User: How can a small helical protein hold on to a site where exposed leucines, isoleucines and phenylalanines lie among charged side chains? The target comes from Plasmodium merozoite surface protein 1, and the design is a 63-residue minibinder with two helices.

Target: MGVLLHIGVLLPLREQIGELAKALQDVSAERDIPTEEKANSENPLYLKLYEEKKSTITEFLNKEKKKAYEQLESFKNEALKKINIINEKNEDVKKQADILTTERNKNLCFLKNLETKLENIKKAIM

Starting binder: MSKSEEEFLLEVAEEYYDELQELAEIAEENDSDEAEELVYKNSKQLDKVLKKIIKLLKEMKSN

The two are predicted to dock like this:
Amino acid sequence: MGVLLHIGVLLPLREQIGELAKALQDVSAERDIPTEEKANSENPLYLKLYEEKKSTITEFLNKEKKKAYEQLESFKNEALKKINIINEKNEDVKKQADILTTERNKNLCFLKNLETKLENIKKAIM
Amino acid sequence: MSKSEEEFLLEVAEEYYDELQELAEIAEENDSDEAEELVYKNSKQLDKVLKKIIKLLKEMKSN
């Protein structure tokens, strides 16, 4: 499941970010045309629509950036809380295992000592 | 759109992707199906946003 998520989802996203960079580079190349020369030779209505599209993209990205940061920050905080809970439970299990191991060793030592005493008693009778 | 706005666009996408990678690493290290599901959900949202942004940028160049 983790391998399919990385290959099937994350790698295609990396490719899409590359497409974004290319699209931005293409827009930047058009901006290199001098603005005064372009404005003087073009319809004012075209320039207004061009600037409106740029403003729309900027507003959309600002909203999406804010939503993304809030969602991921909230998730990161929830993930850290769950990881801490899991770590605390694992430490409790380890402590209980150590206690049980210590008690088992004490019981084995007691039984060995009892066996030795019984053997000595047996030898003393015969 | 200014150069700083273009850099901002790419920076947002890169940061979002980096945080999704960090989340995927947390999911793997902890064998967490819940974290994997959130990576999937947020990855689909980022894919949708990227496709819309790329479409808008291409329309801007064509016109």
């Amino acid at each position: 499941m983790g391998v399919l998520l990385h290959i099937g989802v994350l790698l295609p996203l990396r490719e899409q970010i590359g497409e974004l960079a290319k699209a931005l580079q293409d827009v930047s190349a058009e901006r290199d045309i001098p603005t005064e020369e372009k404005a003087n030779s073009e319809n004012p209505l075209y320039l207004k629509l061009y600037e409106e599209k740029k403003s729309t993209i900027t507003e959309f990205l600002n909203k999406e950036k804010k939503k993304a940061y809030e969602q991921l920050e909230s998730f990161k905080n929830e993930a850290l809380k769950k990881i801490n809970i899991i770590n605390e439970k694992n430490e409790d299990v380890k402590k209980q295992a150590d206690i049980l191991t210590t008690e088992r060793n004490k019981n084995l030592c007691f039984l060995k000592n009892l066996e030795t005493k019984l053997e000595n008693i047996k030898k003393a009778i015969m | 759109m200014s150069k700083s706005e273009e850099e901002f666009l790419l920076e947002v996408a890169e940061e979002y992707y980096d945080e999704l990678q960090e989340l995927a690493e947390i999911a793997e290290e902890n064998d967490s199906d819940e974290a994997e599901e959130l990576v999937y959900k947020n990855s689909k949202q980022l894919d949708k946003v990227l496709k819309k942004i790329i479409k808008l940028l291409k329309e801007m160049k064509s016109n």

Expert: In general, a binder has to shield nonpolar surface from water without burying unpaired charges. All structures and outcomes here come from interface predictions, not from measurements. Each variant is built on the current lead and compared with it, beginning with your starting binder.

User: What does N63Q do at the binder's C-terminus?

Expert: It is predicted to be tolerated, and the current lead stays. Binder Asn63 only grazes target Tyr46 and Lys53, while the longer glutamine rests against Lys53. That closer fit in the tail brings no clear advantage.

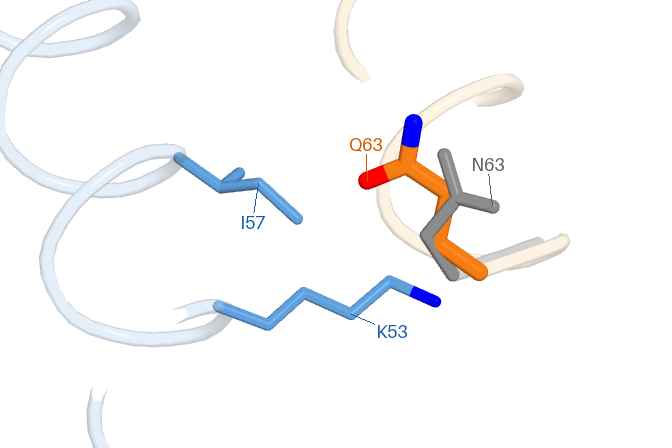
N63Q beside target Lys53 and Ile57, with the old side chain in gray overlaid on the new pose, the new side chain in orange and target residues in blue. Dashes in these pictures mark polar contacts in a single prediction; some don't hold up in repeat predictions, and the text doesn't count them.

User: What about E5D/D33A?

Expert: The pair is predicted to be harmless, but is not kept. In the binder's first helix, Glu5 has no steady partner, and aspartate just brushes target Lys54. Position 33, in the second helix, makes no lasting contact with either side chain.

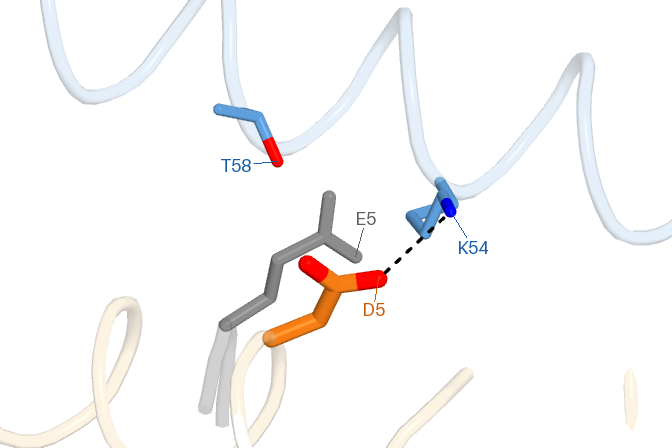
E5D with target Lys54 and Thr58.

User: How does K3W/L57E fare?

Expert: It is a poorer predicted binder. Binder Lys3 sits in a loop and hardly reaches target Arg31, whereas Leu57 in the second helix lies against target Ala23, Leu24 and Val27. The variant cannot be placed reliably, so its contacts are unknown. A carboxylate facing that nonpolar patch is a plausible cause, though the swaps are not separated.

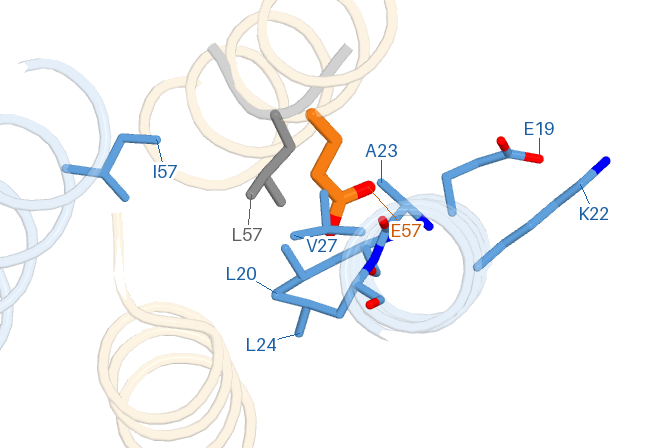
L57E overlaid on the earlier pose, near target Ala23, Leu24 and Val27.

User: And L38M/K51W?

Expert: The calculation disfavors it. Both positions are in the binder's second helix, where Leu38 skims target Phe75 and Lys51 skims target Gln16. The variant has no dependable pose, and such light contacts do not explain the decline.

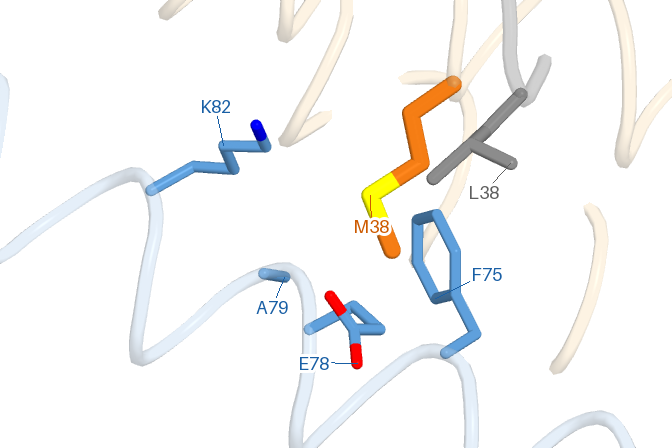
L38M with target Phe75, Glu78, Ala79 and Lys82.

User: What happens with D33A alone?

Expert: It is predicted to be neutral and is not adopted. Neither aspartate nor alanine steadily touches the target, which suggests this charge matters little to the interface.

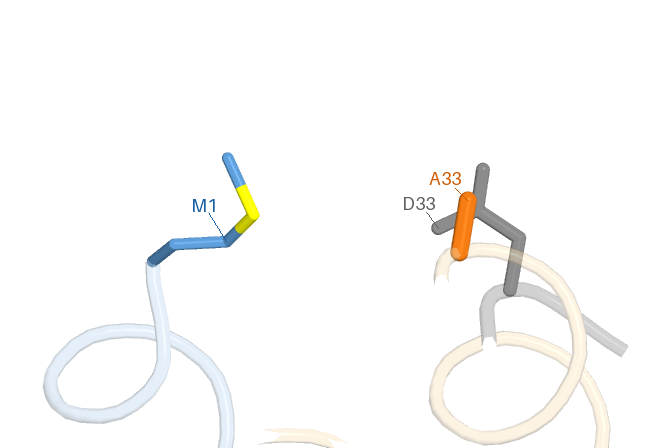
D33A with target Met1.

User: How about E34N/L46V?

Expert: This variant is predicted to be damaging. In the binder's second helix, Glu34 has no regular partner, while Leu46 rests on target Leu13. No trustworthy pose emerges afterward. Valine is shorter and less suited to helices than leucine, making L46V the likelier cause, though it is not isolated.

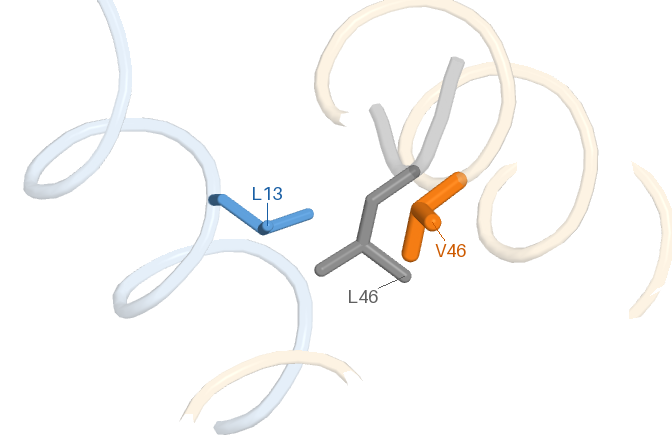
L46V beside target Leu13.

User: What does V12I/E36S change?

Expert: It is predicted to be tolerated, without replacing the current lead. Binder position 12, in the first helix, trades a faint contact with target Lys65 for one with Leu72. In the second helix, Glu36 lies against target Met1 and Leu5, but serine scarcely reaches Leu5. The binder shifts and its Glu14 loses a salt bridge to target Arg14, at no evident net cost.

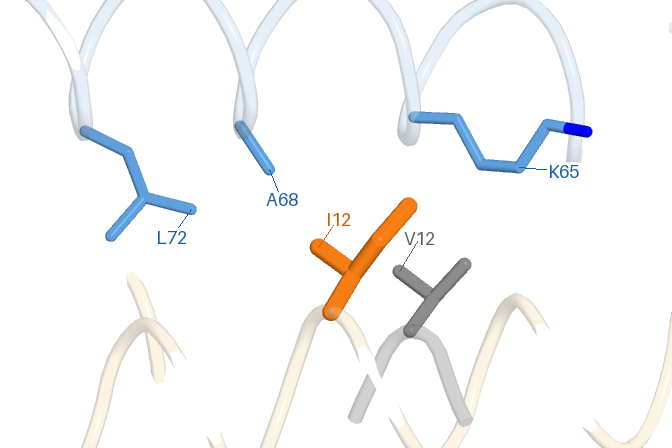
V12I with target Lys65, Ala68 and Leu72.

User: And two aromatic swaps, E5Y/V39F?

Expert: The calculation is indifferent, so neither is kept. Binder Tyr5 reaches target Leu61 and Lys65, hydrogen bonding to the latter's backbone. Binder Phe39 keeps valine's contact with target Leu5 and adds Val9 and Leu10. However, the pose moves, breaking binder Met1's backbone hydrogen bond to target Arg31 and parting binder Ile53 from target Leu61. Gains and losses may cancel.

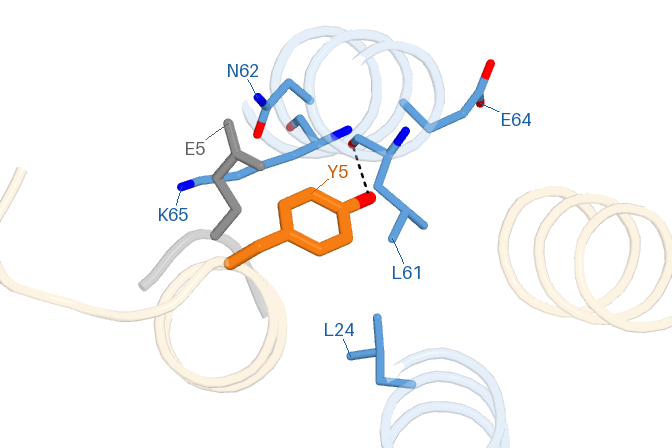
E5Y near target Leu61, Asn62 and Lys65, with the old binder overlaid on the new pose.

User: What about A24I/L50V?

Expert: It is predicted to be harmful. Binder Ala24, in the first helix, lightly touches target His6 and Leu10, and Leu50, in the second, sits against target Gln16 and Ile17. Isoleucine might crowd the first site, or valine might fall short at the second, but without a reliable pose both remain guesses.

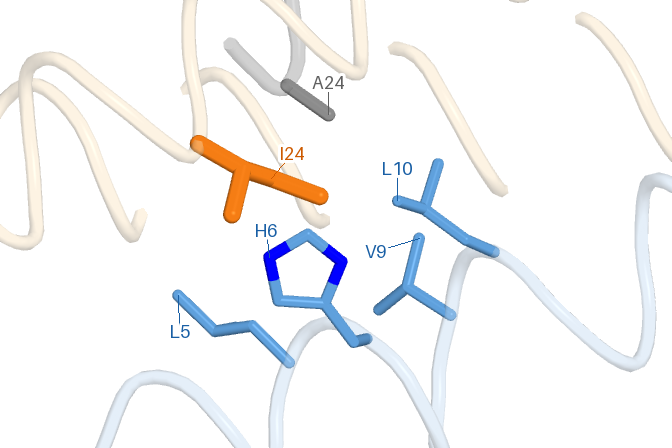
A24I with target Leu5, His6, Val9 and Leu10.

User: How does F8E/A24T compare?

Expert: It is predicted to be advantageous and becomes the current lead. Binder Thr24 nestles against target Leu5, His6 and Leu10, where alanine made only glancing contact. Earlier in the same helix, Phe8 leans on target Lys65, and glutamate touches it less but offers a complementary charge. Binder Gln21 also gains contact with target Leu10, while binder Tyr17 loses its hydrogen bond to that residue's backbone. Better filling, charge matching or both could be responsible.

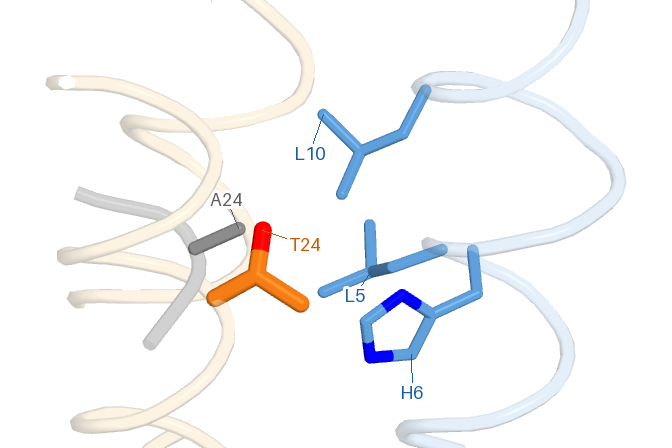
A24T with target Leu5, His6 and Leu10.

User: What does A35L/L57I do?

Expert: It gives a far better predicted binder, and both swaps pass into the current lead. Binder Ala35, in the second helix, has no steady contact, but leucine reaches target Lys82, Ile83 and Ile86. Binder Ile57 covers target Ala23, Leu24 and Val27, just as leucine does. The added nonpolar contact at position 35 looks like the main contribution, although no variant tests it alone.

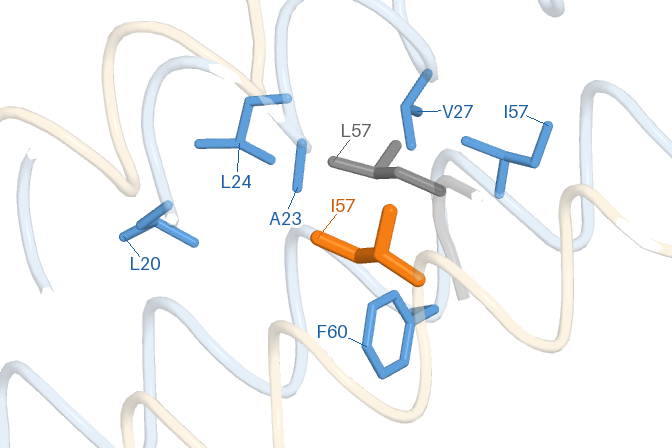
L57I with target Leu20, Ala23, Leu24 and Val27.

User: And Y16A?

Expert: This swap is predicted to be severely damaging. Binder Tyr16, in the first helix, spreads across target Gln71, Leu72 and Phe75, whereas alanine only grazes Leu72. More distant contacts also disappear, including binder Ile26 with target Ile83 and binder Leu35 with target Lys82. The ring probably both covers its own patch and steadies the neighboring interface.

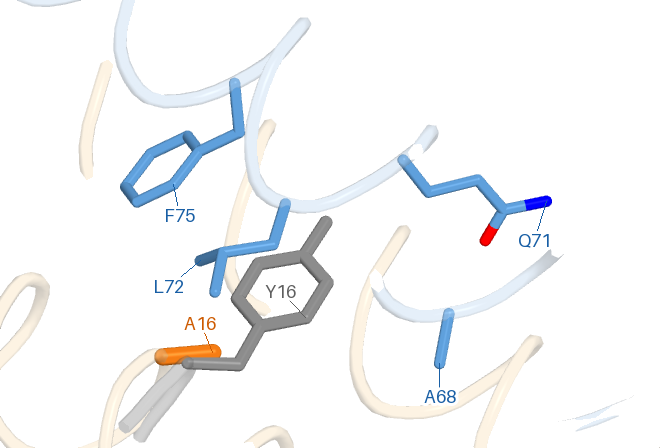
Y16A with target Ala68, Gln71, Leu72 and Phe75.

User: What about Y16T/E36L?

Expert: The calculation strongly disfavors it. Binder Thr16 keeps target Leu72 but gives up Gln71 and Phe75, and binder Leu36 keeps target Met1 but loses Leu5. Given the alanine result, the missing ring is the likely cause, though E36L may contribute.

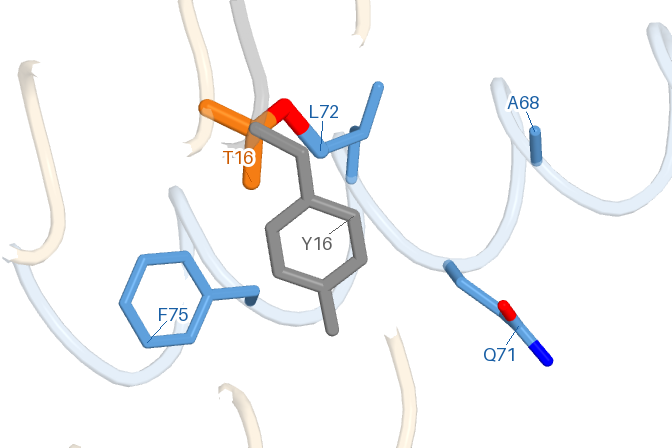
Y16T with target Ala68, Gln71, Leu72 and Phe75.

User: How does E36Q/L46V fare?

Expert: It is a poorer predicted binder than the current lead. Binder Gln36 stays on target Leu5 but leaves Met1, and binder Val46 still meets target Leu13. Both variants containing L46V decline, which hints that leucine fits better there, but each carries another swap.

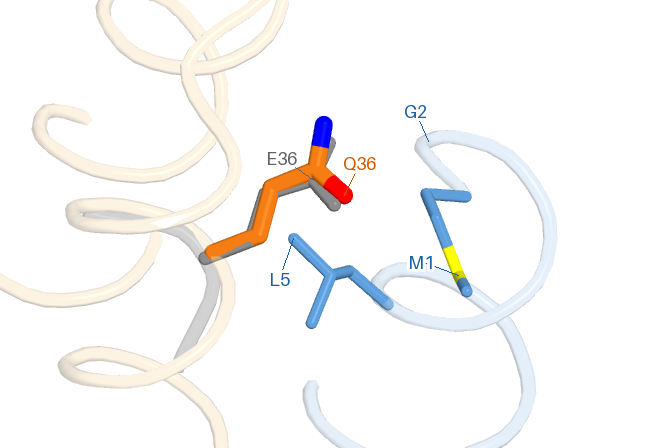
E36Q with target Met1, Gly2 and Leu5.

User: What happens with N42E/I54L?

Expert: These second-helix swaps are predicted to be harmless and are not carried forward. Binder Leu54 retains isoleucine's contacts with target Glu19 and Leu20. Binder Glu42 stays on target Phe75 but lies near the like-charged target Glu78, which gains a salt bridge with binder Lys41. That attraction may offset the repulsion.

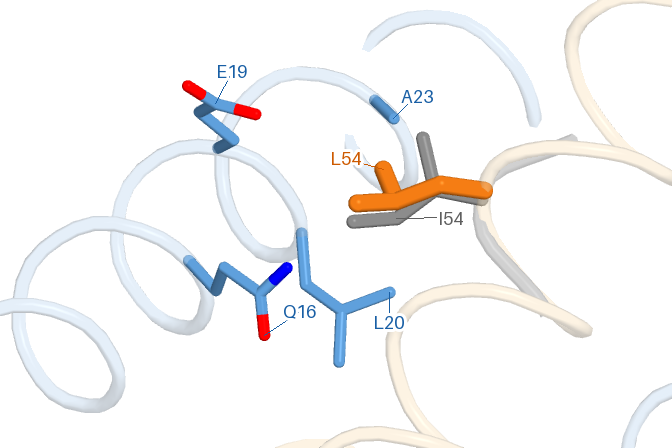
I54L with target Gln16, Glu19, Leu20 and Ala23.

User: And Y17W?

Expert: Tryptophan is predicted to be tolerated, leaving the current lead unchanged. Like tyrosine at this first-helix position, it lies across target Leu10, Leu13, Arg14 and Ile17. It adds a hydrogen bond to the backbone of target Leu10, while binder Tyr40 loses touch with target Leu5. Either ring seems adequate for this patch.

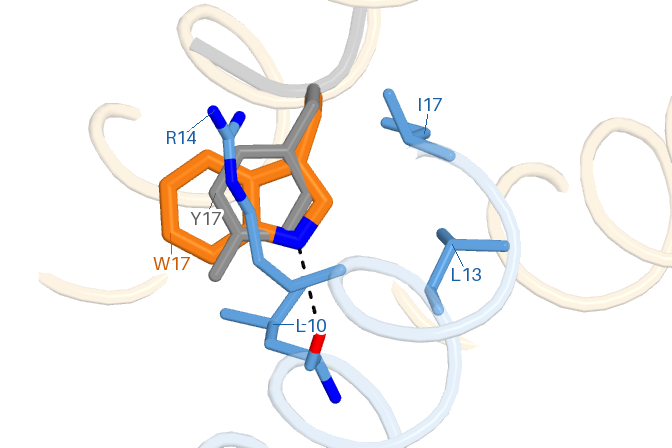
Y17W with target Leu10, Leu13, Arg14 and Ile17.

User: What does L56K do?

Expert: It is predicted to be helpful and joins the current lead. Binder Leu56, in the second helix, rests on target Phe60, and lysine preserves that contact, presumably through its hydrocarbon stem. A helical turn away, binder Lys52 gains a salt bridge to target Glu64, while elsewhere binder Glu5 leaves target Leu61. The benefit may therefore be indirect, since the new bridge belongs to a neighbor.

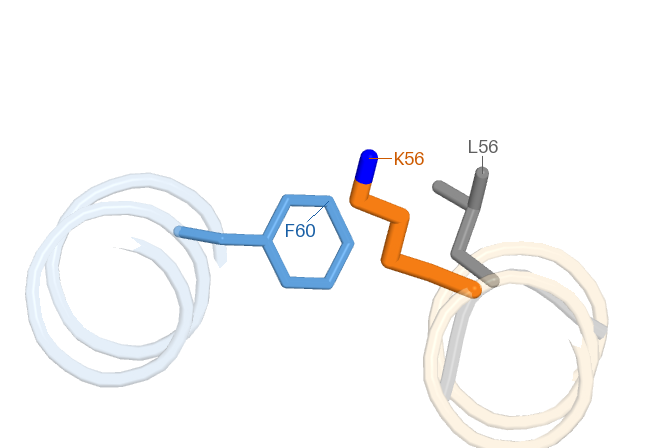
L56K beside target Phe60.

User: Which design comes out best overall?

Expert: The one carrying F8E/A24T/A35L/L56K/L57I. It is a far better predicted binder than the start, with a confidently modelled interface.

Final binder: MSKSEEEELLEVAEEYYDELQELTEIAEENDSDELEELVYKNSKQLDKVLKKIIKKIKEMKSN

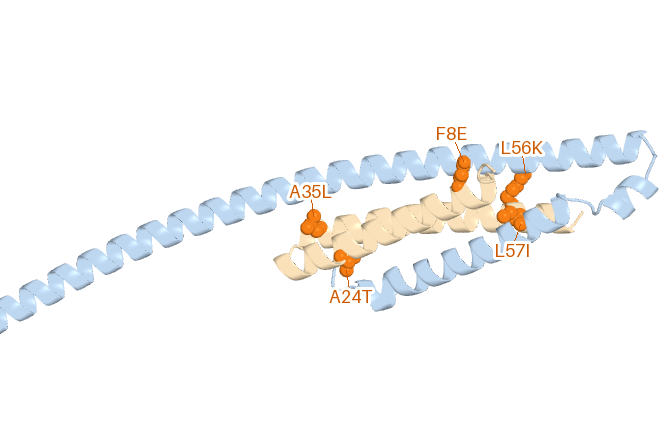
The whole final complex, with the target in pale blue, the binder in pale orange and side chains that differ from the start as orange spheres.

User: So what does this target want from a binder?

Expert: The predictions favor broad nonpolar coverage from both helices. The clearest case is binder Tyr16 over target Gln71, Leu72 and Phe75. Binder position 17 accepts tyrosine or tryptophan against the patch around target Leu10 and Leu13.

Paired swaps give less certain support to binder Leu35 beside target Lys82 and Ile86, and to a modestly sized Thr24 against target Leu5, His6 and Leu10. They also suggest keeping leucine at binder positions 46 and 50, and leucine or isoleucine at 57.

Around this core, the favored model pairs opposite charges: binder Glu5 and Glu8 with target Lys65, Glu6 with target Arg31, Glu15 with target Lys76, Lys52 with target Glu64, and Lys61 with target Asp26. Lysine is preferred over leucine at binder position 56.

On the binder, the predictions argue most firmly against a small side chain at 16, and more tentatively against valine at 46 or 50 and a negative charge at 57. The swaps tried at 5, 33 and 63 make little difference, even where they add contacts.